The target is the pyocin activator protein PrtN from Alteromonadaceae, possibly just one domain of it.

Target sequence: MNSTTLSLLAQFGSAIIPFTDVVEKYIEVSYDTAIKQVKAGDIELNIFRLGNRQSSPYLVHVDDLSALLEKKRKNAMESLKECARELASARGKR

Starting binder, a 90-residue minibinder: SMSDSEVISEMEKIVDEQMKLKEKLDKVLENGSSDEEKEKLSKEITEFIKEANEAFKDMEDVDDEEIKRILKMLQEDVKDFENDFKAAFN

Modelled complex:
């Protein structure tokens, strides 16, 4: 179990997390928009229901959330390095 | 004060060191390391966080808006890493 998963377990207190809680903390769109984006593949996250009723909440397994966050953090760190290099190149060294 | 080039170079060093320390942290957690190995890494990460935050203070006067935005993103990433570290070792 890696540090990201341990942090999420400590934060949410469960391995099964309501998707509404994930959206509130990590996804900056409305809940309904977040569902559409997951189903369209724009957010690489598995969401599921335990029943088929419209009232059944969407849920997320902590391992799937951990994988999403780790990928996004790695991509963000690499993007920071790329932006820093492009900025330095455009201005020349000072 | 630091030039734009010096700020960018320092940010790159912070990114590289954090990525290395994150990899070490996850290996320690996966492999079940000794108390001595955990304590050594804990001191390394604690020192890294201290040094990164001190460097961020030295960068606060940068005028360029894009460099400010990148700096803020990096500060948030270091804070996230600190939180992950504390969850893993506390």
């Amino acid at each position: 179990m890696n540090s990201t998963t341990l942090s999420l377990l400590a934060q949410f207190g469960s391995a099964i997390i309501p998707f509404t809680d994930v959206v509130e903390k990590y996804i900056e769109v409305s809940y309904d928009t977040a569902i559409k984006q997951v189903k369209a593949g724009d957010i690489e996250l598995n969401i599921f229901r335990l029943g088929n009723r419209q009232s059944s909440p969407y849920l997320v397994h902590v391992d799937d959330l951990s994988a999403l966050l780790e990928k996004k953090r790695k991509n963000a760190m690499e993007s920071l390095k790329e932006c820093a290099r492009e900025l330095a190149s455009a201005r020349g060294k000072r | 004060s630091m030039s734009d080039s010096e700020v960018i170079s320092e940010m790159e060093k912070i990114v590289d060191e954090q990525m290395k320390l994150k990899e070490k942290l996850d290996k320690v957690l996966e492999n079940g390391s000794s108390d001595e190995e955990k304590e050594k890494l804990s001191k390394e990460i604690t020192e890294f966080i201290k040094e990164a935050n001190e460097a961020f203070k030295d960068m606060e006067d940068v005028d360029d808006e894009e460099i400010k935005r990148i700096l803020k993103m990096l500060q948030e990433d270091v804070k996230d890493f600190e939180n992950d570290f504390k969850a893993a070792f506390n």

Nothing here was measured at the bench: the structures and the outcomes alike were computed, so every effect described is a prediction.

The first candidate combined three mutations in the binder: E12→K, L29→A and D64→G. E12 on helix 1 packed on target R85 and formed a salt bridge with it, L29 on the same helix packed on target N2, S3 and L6, and loop residue D64 had a salt bridge to target R91. The triple variant was scored against the parent sequence, and its predicted binding was judged far worse. The model gave no reliable placement for the new side chains. A likely factor is charge, since K12 would put a positive group where the target already has R85, but the three changes can't be separated. The parent sequence stayed as it was.

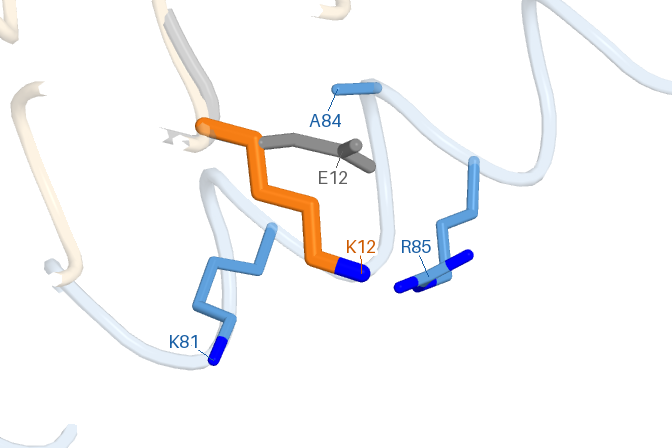
Close-up of E12→K laid onto the earlier design's pose, with the old side chain gray, the new one orange and target K81, A84 and R85 blue. In every panel, a dashed line is a polar contact in that particular model; a bond that most other predictions lack is treated as absent in the text.

Next came I8→F, L29→M and A88→S together. Binder I8 packed on target A84, L87 and A88; L29 on target N2, S3 and L6; and A88, near the end of helix 3, on target S3. I8→F/L29→M/A88→S on the target: a probable wash. F8 kept all three of I8's contacts, while M29 and S88 only grazed the target. Phenylalanine is still hydrophobic, which probably explains why it fitted that greasy patch. The parent sequence was kept.

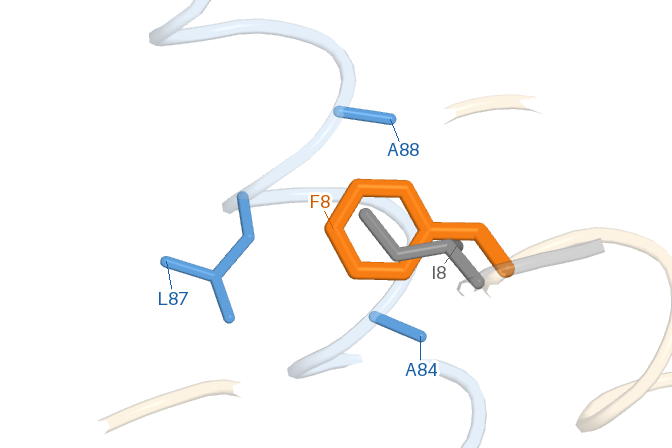
Close-up of I8→F with target A84, L87 and A88.

The third candidate carried E12→G, I70→F and A88→K. The binder's E12 held target R85 by packing and a salt bridge, I70 on helix 3 packed on target L80 and C83, and A88 packed on target S3. According to the prediction, this combination makes the binder far worse at holding the target. No dependable pose came out, so there are no new contacts to read. Glycine has no side chain with which to replace E12's salt bridge, which may be part of the loss, but the blame can't be divided. None of it was carried forward.

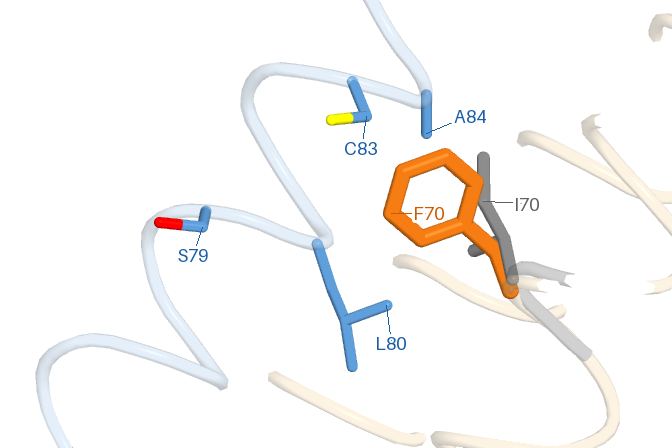
Close-up of I70→F laid onto the earlier design's pose, with target S79, L80, C83 and A84.

A single mutation followed: D77→W, in the middle of helix 3. The binder's D77 packed on target M77 and did nothing else there. Bottom line on D77→W: improved binding, as predicted. W77 packed on both target R73 and target M77, and the binder's D80 picked up a salt bridge with target R73. A large aromatic side chain probably suits a methionine better than a small charged one does. W77 joined the parent sequence.

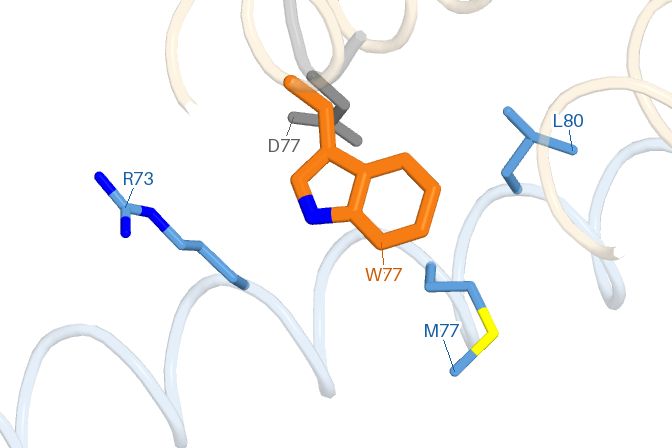
Close-up of D77→W with target R73, M77 and L80.

Then E30→Y and D84→N were tried together. The binder's E30 only brushed target M1. D84 did more: it packed on target S3 and S7, hydrogen-bonded to S7 and formed a salt bridge with target R73. Against the target, the double mutant was predicted to perform far worse than the parent sequence. Neither new side chain was placed reliably. Asparagine is neutral, so losing the charge pairing with R73 may have contributed, but E30→Y is tangled up in the result. The parent sequence was unchanged.

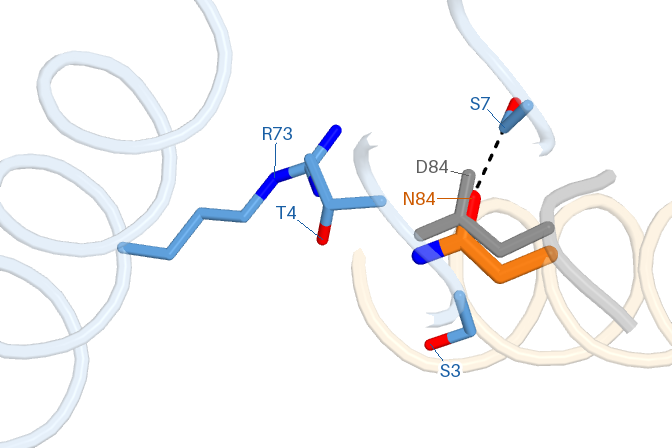
Close-up of D84→N with target S3, T4, S7 and R73.

I67→L was a conservative swap on helix 3, where the binder's I67 lightly touched target L87 and R91. With I67→L, the binder was predicted to hold the target just as firmly. L67 packed more fully on target L87 and lost its touch on R91. The two side chains are nearly the same in size and greasiness, which probably accounts for the tie. I67 stayed.

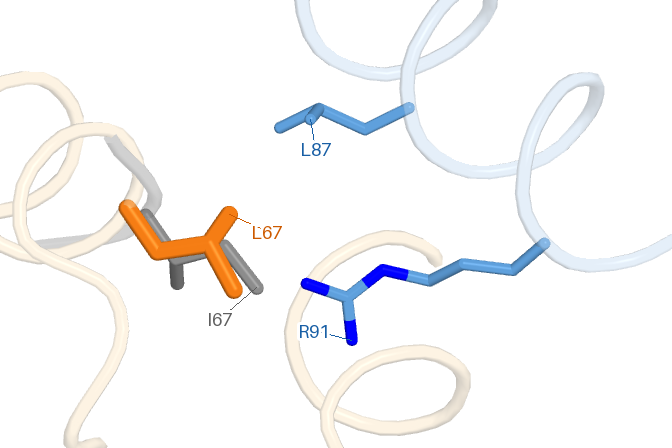
Close-up of I67→L with target L87 and R91.

The next candidate paired L74→Y with W77→M, both on helix 3. The binder's L74 grazed target L80, while W77 packed on target R73 and M77. The double mutant was scored against the parent sequence, and its predicted binding was judged equivalent. Y74 now packed on target L80, and M77 of the binder packed on target M77 and L80 but gave up R73. Both replacements can still make nonpolar contact, which may be why little changed overall. L74 and W77 were retained.

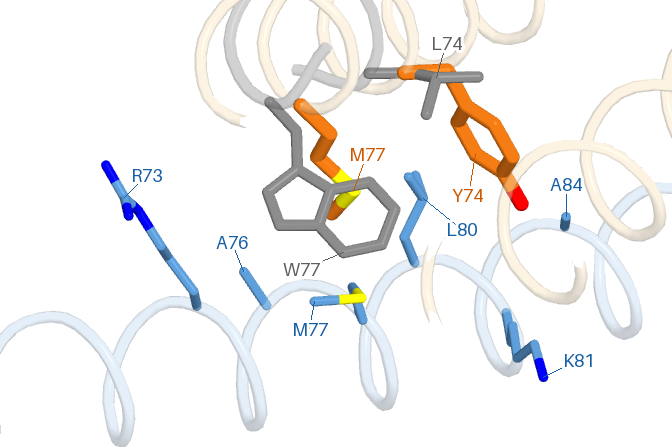
Close-up of W77→M and L74→Y with target R73, A76, M77, L80, K81 and A84.

M73→Q was tested alone. The binder's M73, on helix 3, made only light contact with target A76. M73→Q on the target: probable impairment. Q73 brushed target L80 instead, and the neighbouring D80 lost both its packing and its salt bridge with target R73. A polar amide is probably a poor match for the nonpolar surface around A76 and L80. M73 stayed.

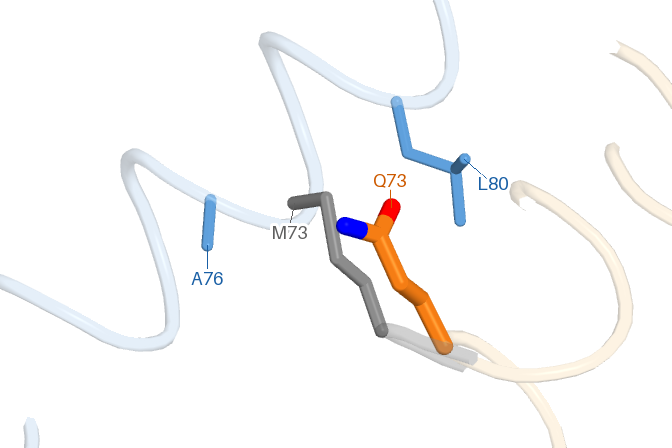
Close-up of M73→Q with target A76 and L80.

Another triple followed: D26→E, I70→K and A88→S. The binder's D26 packed on target N2 and hydrogen-bonded to S3, both side chain and backbone, despite sitting near the like-charged target E70. I70 packed on target L80 and C83, and A88 touched L6 lightly. According to the prediction, these changes make the binder far worse at holding the target. No trustworthy pose emerged. Placing a charged lysine against L80 and C83 is a plausible cause, though not an isolated one. All three were dropped.

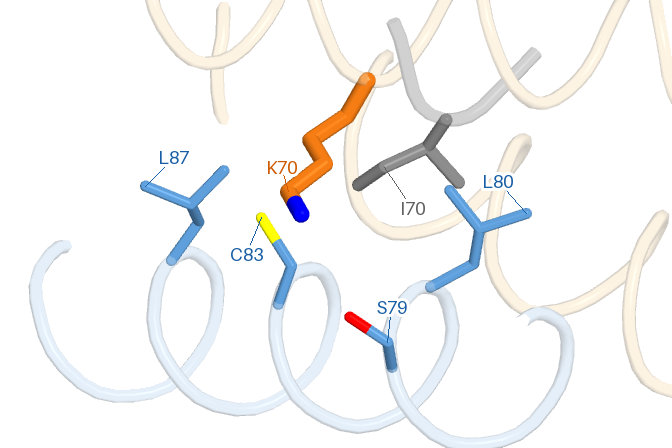
Close-up of I70→K with target S79, L80, C83 and L87.

D84 then came up by itself, as D84→L. The binder's aspartate still packed on target S3 and S7, hydrogen-bonded to S7 and paired with R73. Bottom line on D84→L: poorer predicted binding. L84 packed on target S3, T4 and R73 but could form neither the hydrogen bond nor the salt bridge, and the binder's K22 lost its hydrogen bonds to target S3 and T4. A purely greasy side chain is probably wrong among these polar neighbours. D84 was kept.

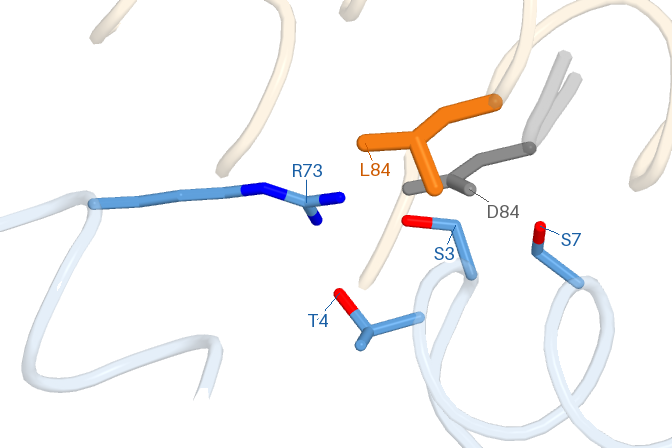
Close-up of D84→L with target S3, T4, S7 and R73.

M11→I and N83→Q were made together. The binder's M11, on helix 1, had no lasting contact with the target, and N83 on helix 3 barely reached target S7. Against the target, the double mutant was predicted to perform better than the parent sequence. I11 lightly touched target L80 and Q83 lightly touched S7 and Q11, while the binder's D4 lost its packing on R91. Contacts this slight don't explain the gain, and the two mutations weren't separated. Both were carried forward.

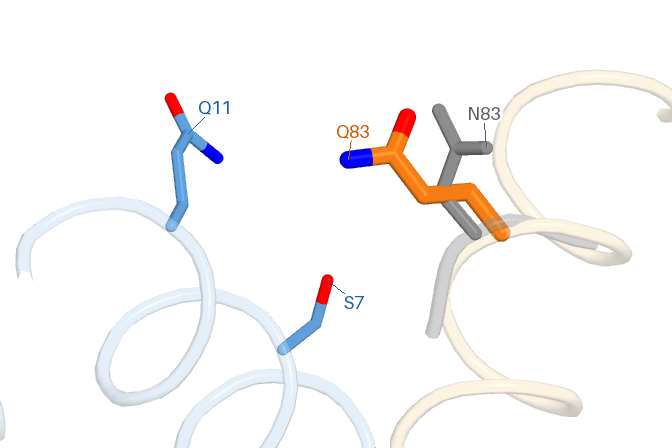
Close-up of N83→Q with target S7 and Q11.

L25→V shortened a helix 1 side chain that packed on target S3. With L25→V, the binder was predicted to hold the target less firmly. V25 only skimmed S3, and the binder's K22 lost its hydrogen bond to target T4, although A88 gained packing on S3. Valine is smaller than leucine and probably fills this spot less well. L25 was restored.

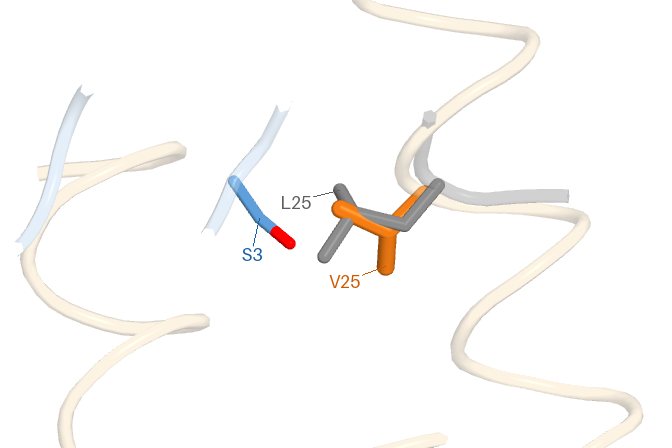
Close-up of L25→V with target S3.

Three mutations came next: E12→S, V15→E and I67→Y. By now the binder's E12 only grazed target K81, A84 and R85; V15 packed on target M77 and K81; and I67 lightly met L87 and R91. The triple variant was scored against the parent sequence, and its predicted binding was judged far worse. S12 had no steady contact, E15 still packed on M77 and K81, and Y67 packed on L87 and R91. Since the last two kept or gained contact, the contact list doesn't account for so large a drop. One suspect is the charge E15 brings next to nonpolar M77. None was kept.

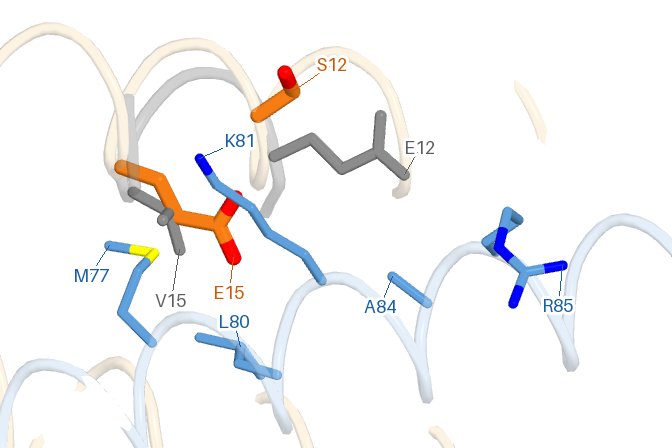
Close-up of V15→E and E12→S with target M77, L80, K81, A84 and R85.

I67→P put a proline into helix 3, at a binder position that only grazed target L87 and R91. I67→P on the target: probable impairment. P67 packed on L87, and the binder's D4 packed on R91, so the contacts look no poorer. The likelier problem is within the binder, because proline tends to disrupt helices. I67 remained.

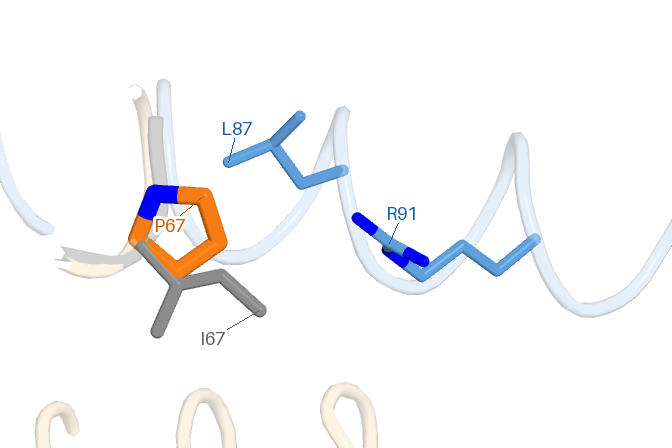
Close-up of I67→P with target L87 and R91.

W77→L returned to the position changed earlier. In the current parent sequence, the binder's W77 packed on target R73, A76 and M77. According to the prediction, W77→L makes the binder better at holding the target. L77 kept all three contacts, and the binder's E12, V15 and L74 gained packing on target A84, L80 and L80 respectively. A smaller hydrophobic side chain may let its surroundings pack closer. L77 replaced the tryptophan in the parent sequence.

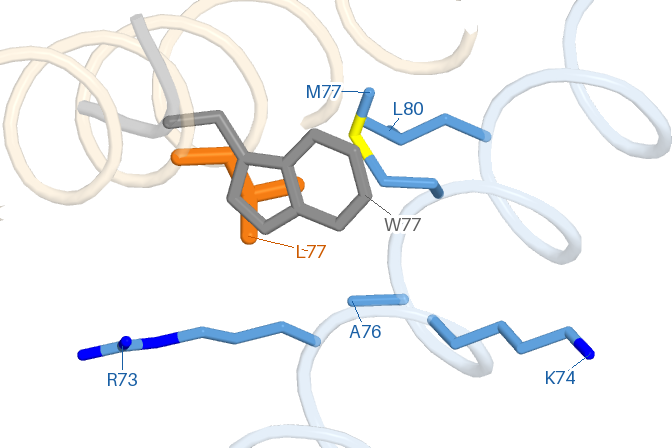
Close-up of W77→L with target R73, K74, A76, M77 and L80.

E12→M, V15→L and A88→G were then combined. The binder's E12 packed on target A84, V15 on M77, L80 and K81, and A88 touched S3 and L6 lightly. Bottom line on the triple: poorer predicted binding. M12 added R85 to its contacts and L15 kept all of V15's, but G88 lost S3, and the binder's I70 traded target L80 and C83 for A84. The bulkier side chains on helix 1 may have pushed I70 out of place. The parent sequence stood.

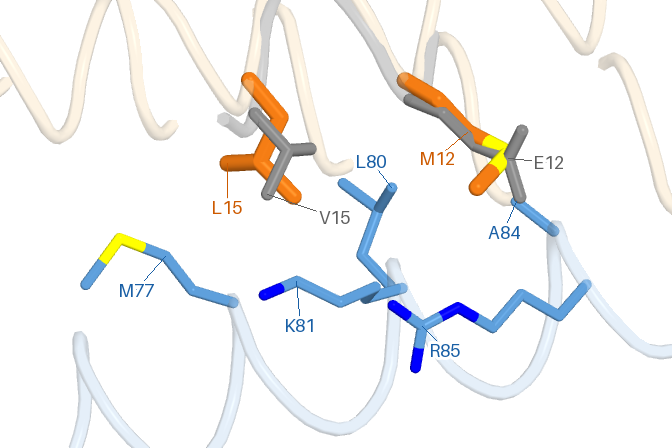
Close-up of V15→L and E12→M with target M77, L80, K81, A84 and R85.

V15→A, M19→R and L77→R followed. The binder's V15 packed on target M77, L80 and K81, M19 on M77, and L77 on R73, A76 and M77. Against the target, this form was predicted to perform far worse than the parent sequence. A15 only grazed M77 and L80, R19 ended up near target K81, and R77 sat close to target R73. Positive charges facing positive charges are the probable reason. All three were rejected.

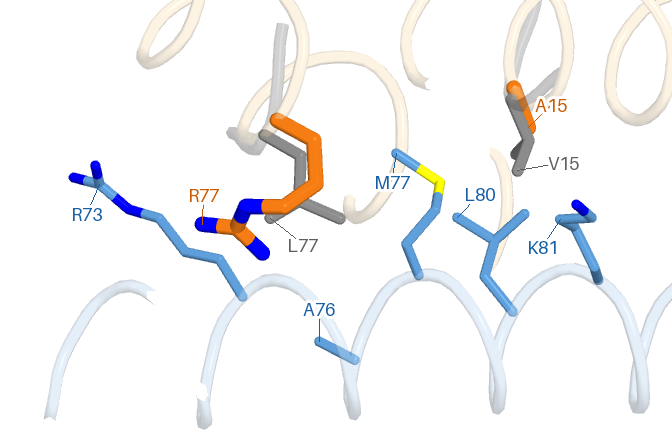
Close-up of L77→R and V15→A with target R73, A76, M77, L80 and K81.

V15→A reappeared, now with I49→L and D84→N. V15's contacts were as before, I49 on helix 2 had no lasting contact with the target, and the binder's D84 packed on target S3 and S7, hydrogen-bonded to S7 and paired with R73. With these three mutations, the binder was predicted to hold the target more firmly. A15 packed on M77 and K81, and N84 packed on S3 and T4 with a hydrogen bond to T4. The binder's K22 lost its hydrogen bonds to S3 and T4, while M73 gained packing on A76. N84 stayed polar, which probably helped it fit, but the gain can't be assigned to any one change. All three were carried forward.

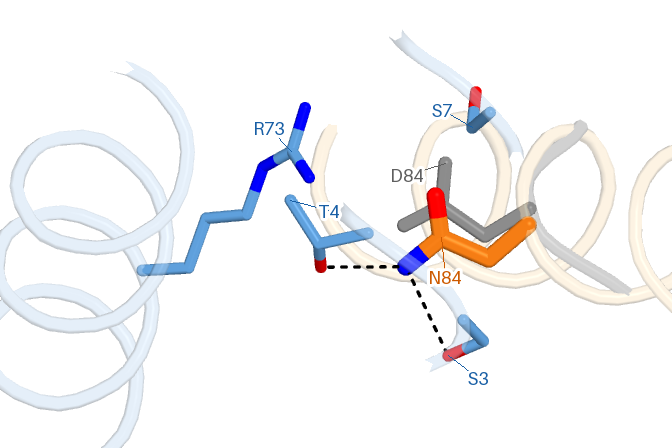
Close-up of D84→N with target S3, T4, S7 and R73.

The next candidate joined L25→V, L29→R and Q83→M. The binder's L25 packed on target S3, L29 on S3 and L6, and Q83 lightly touched S7 and Q11. The triple variant was scored against the parent sequence, and its predicted binding was judged far worse. V25 and R29 only skimmed the target, M83 lost steady contact, and D26 lost its hydrogen bond to the backbone of S3. A charged arginine is probably ill suited to the nonpolar side of L6, though the three effects are mixed. None was adopted.

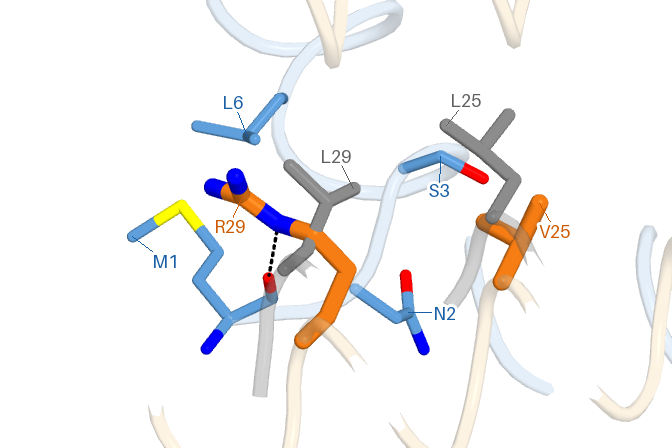
Close-up of L29→R and L25→V with target M1, N2, S3 and L6.

The overall best is therefore the parent sequence carrying M11→I, V15→A, I49→L, D77→L, N83→Q and D84→N, predicted to bind far better than the starting design.

Best binder: SMSDSEVISEIEKIADEQMKLKEKLDKVLENGSSDEEKEKLSKEITEFLKEANEAFKDMEDVDDEEIKRILKMLQELVKDFEQNFKAAFN

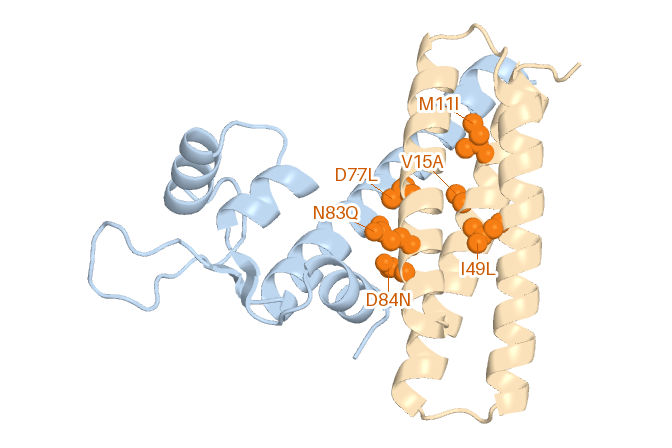
The whole final complex, with the target pale blue, the binder pale orange and the side chains that differ from the start shown as orange spheres.

So what does this target want? The predictions favor a nonpolar stripe on the binder facing target A76, M77, L80, C83, A84 and L87. I8, I70, M73, L74 and L77 supply it. Position 77 is the clearest lesson: tryptophan beat aspartate, and leucine beat tryptophan. M73 should stay nonpolar, and L25 should keep its full size against S3. Position 15 accepted alanine in one combination but not in another, so its best size is unsettled.

Around that stripe, the target's positive residues favor acidic partners: in the best design, D4 and D64 pair with R91, D16 with K81, and D80 with R73. K22 answers the target's E70, and D26 hydrogen-bonds to S3. Position 84 seems to need a polar side chain: leucine alone hurt, while asparagine failed in one combination and succeeded in another.

The things to avoid are added positive charge near R73 and K81, charge in the nonpolar stripe, and proline at position 67. The evidence on charge comes from combined mutations, so treat it as a strong suspicion rather than a rule.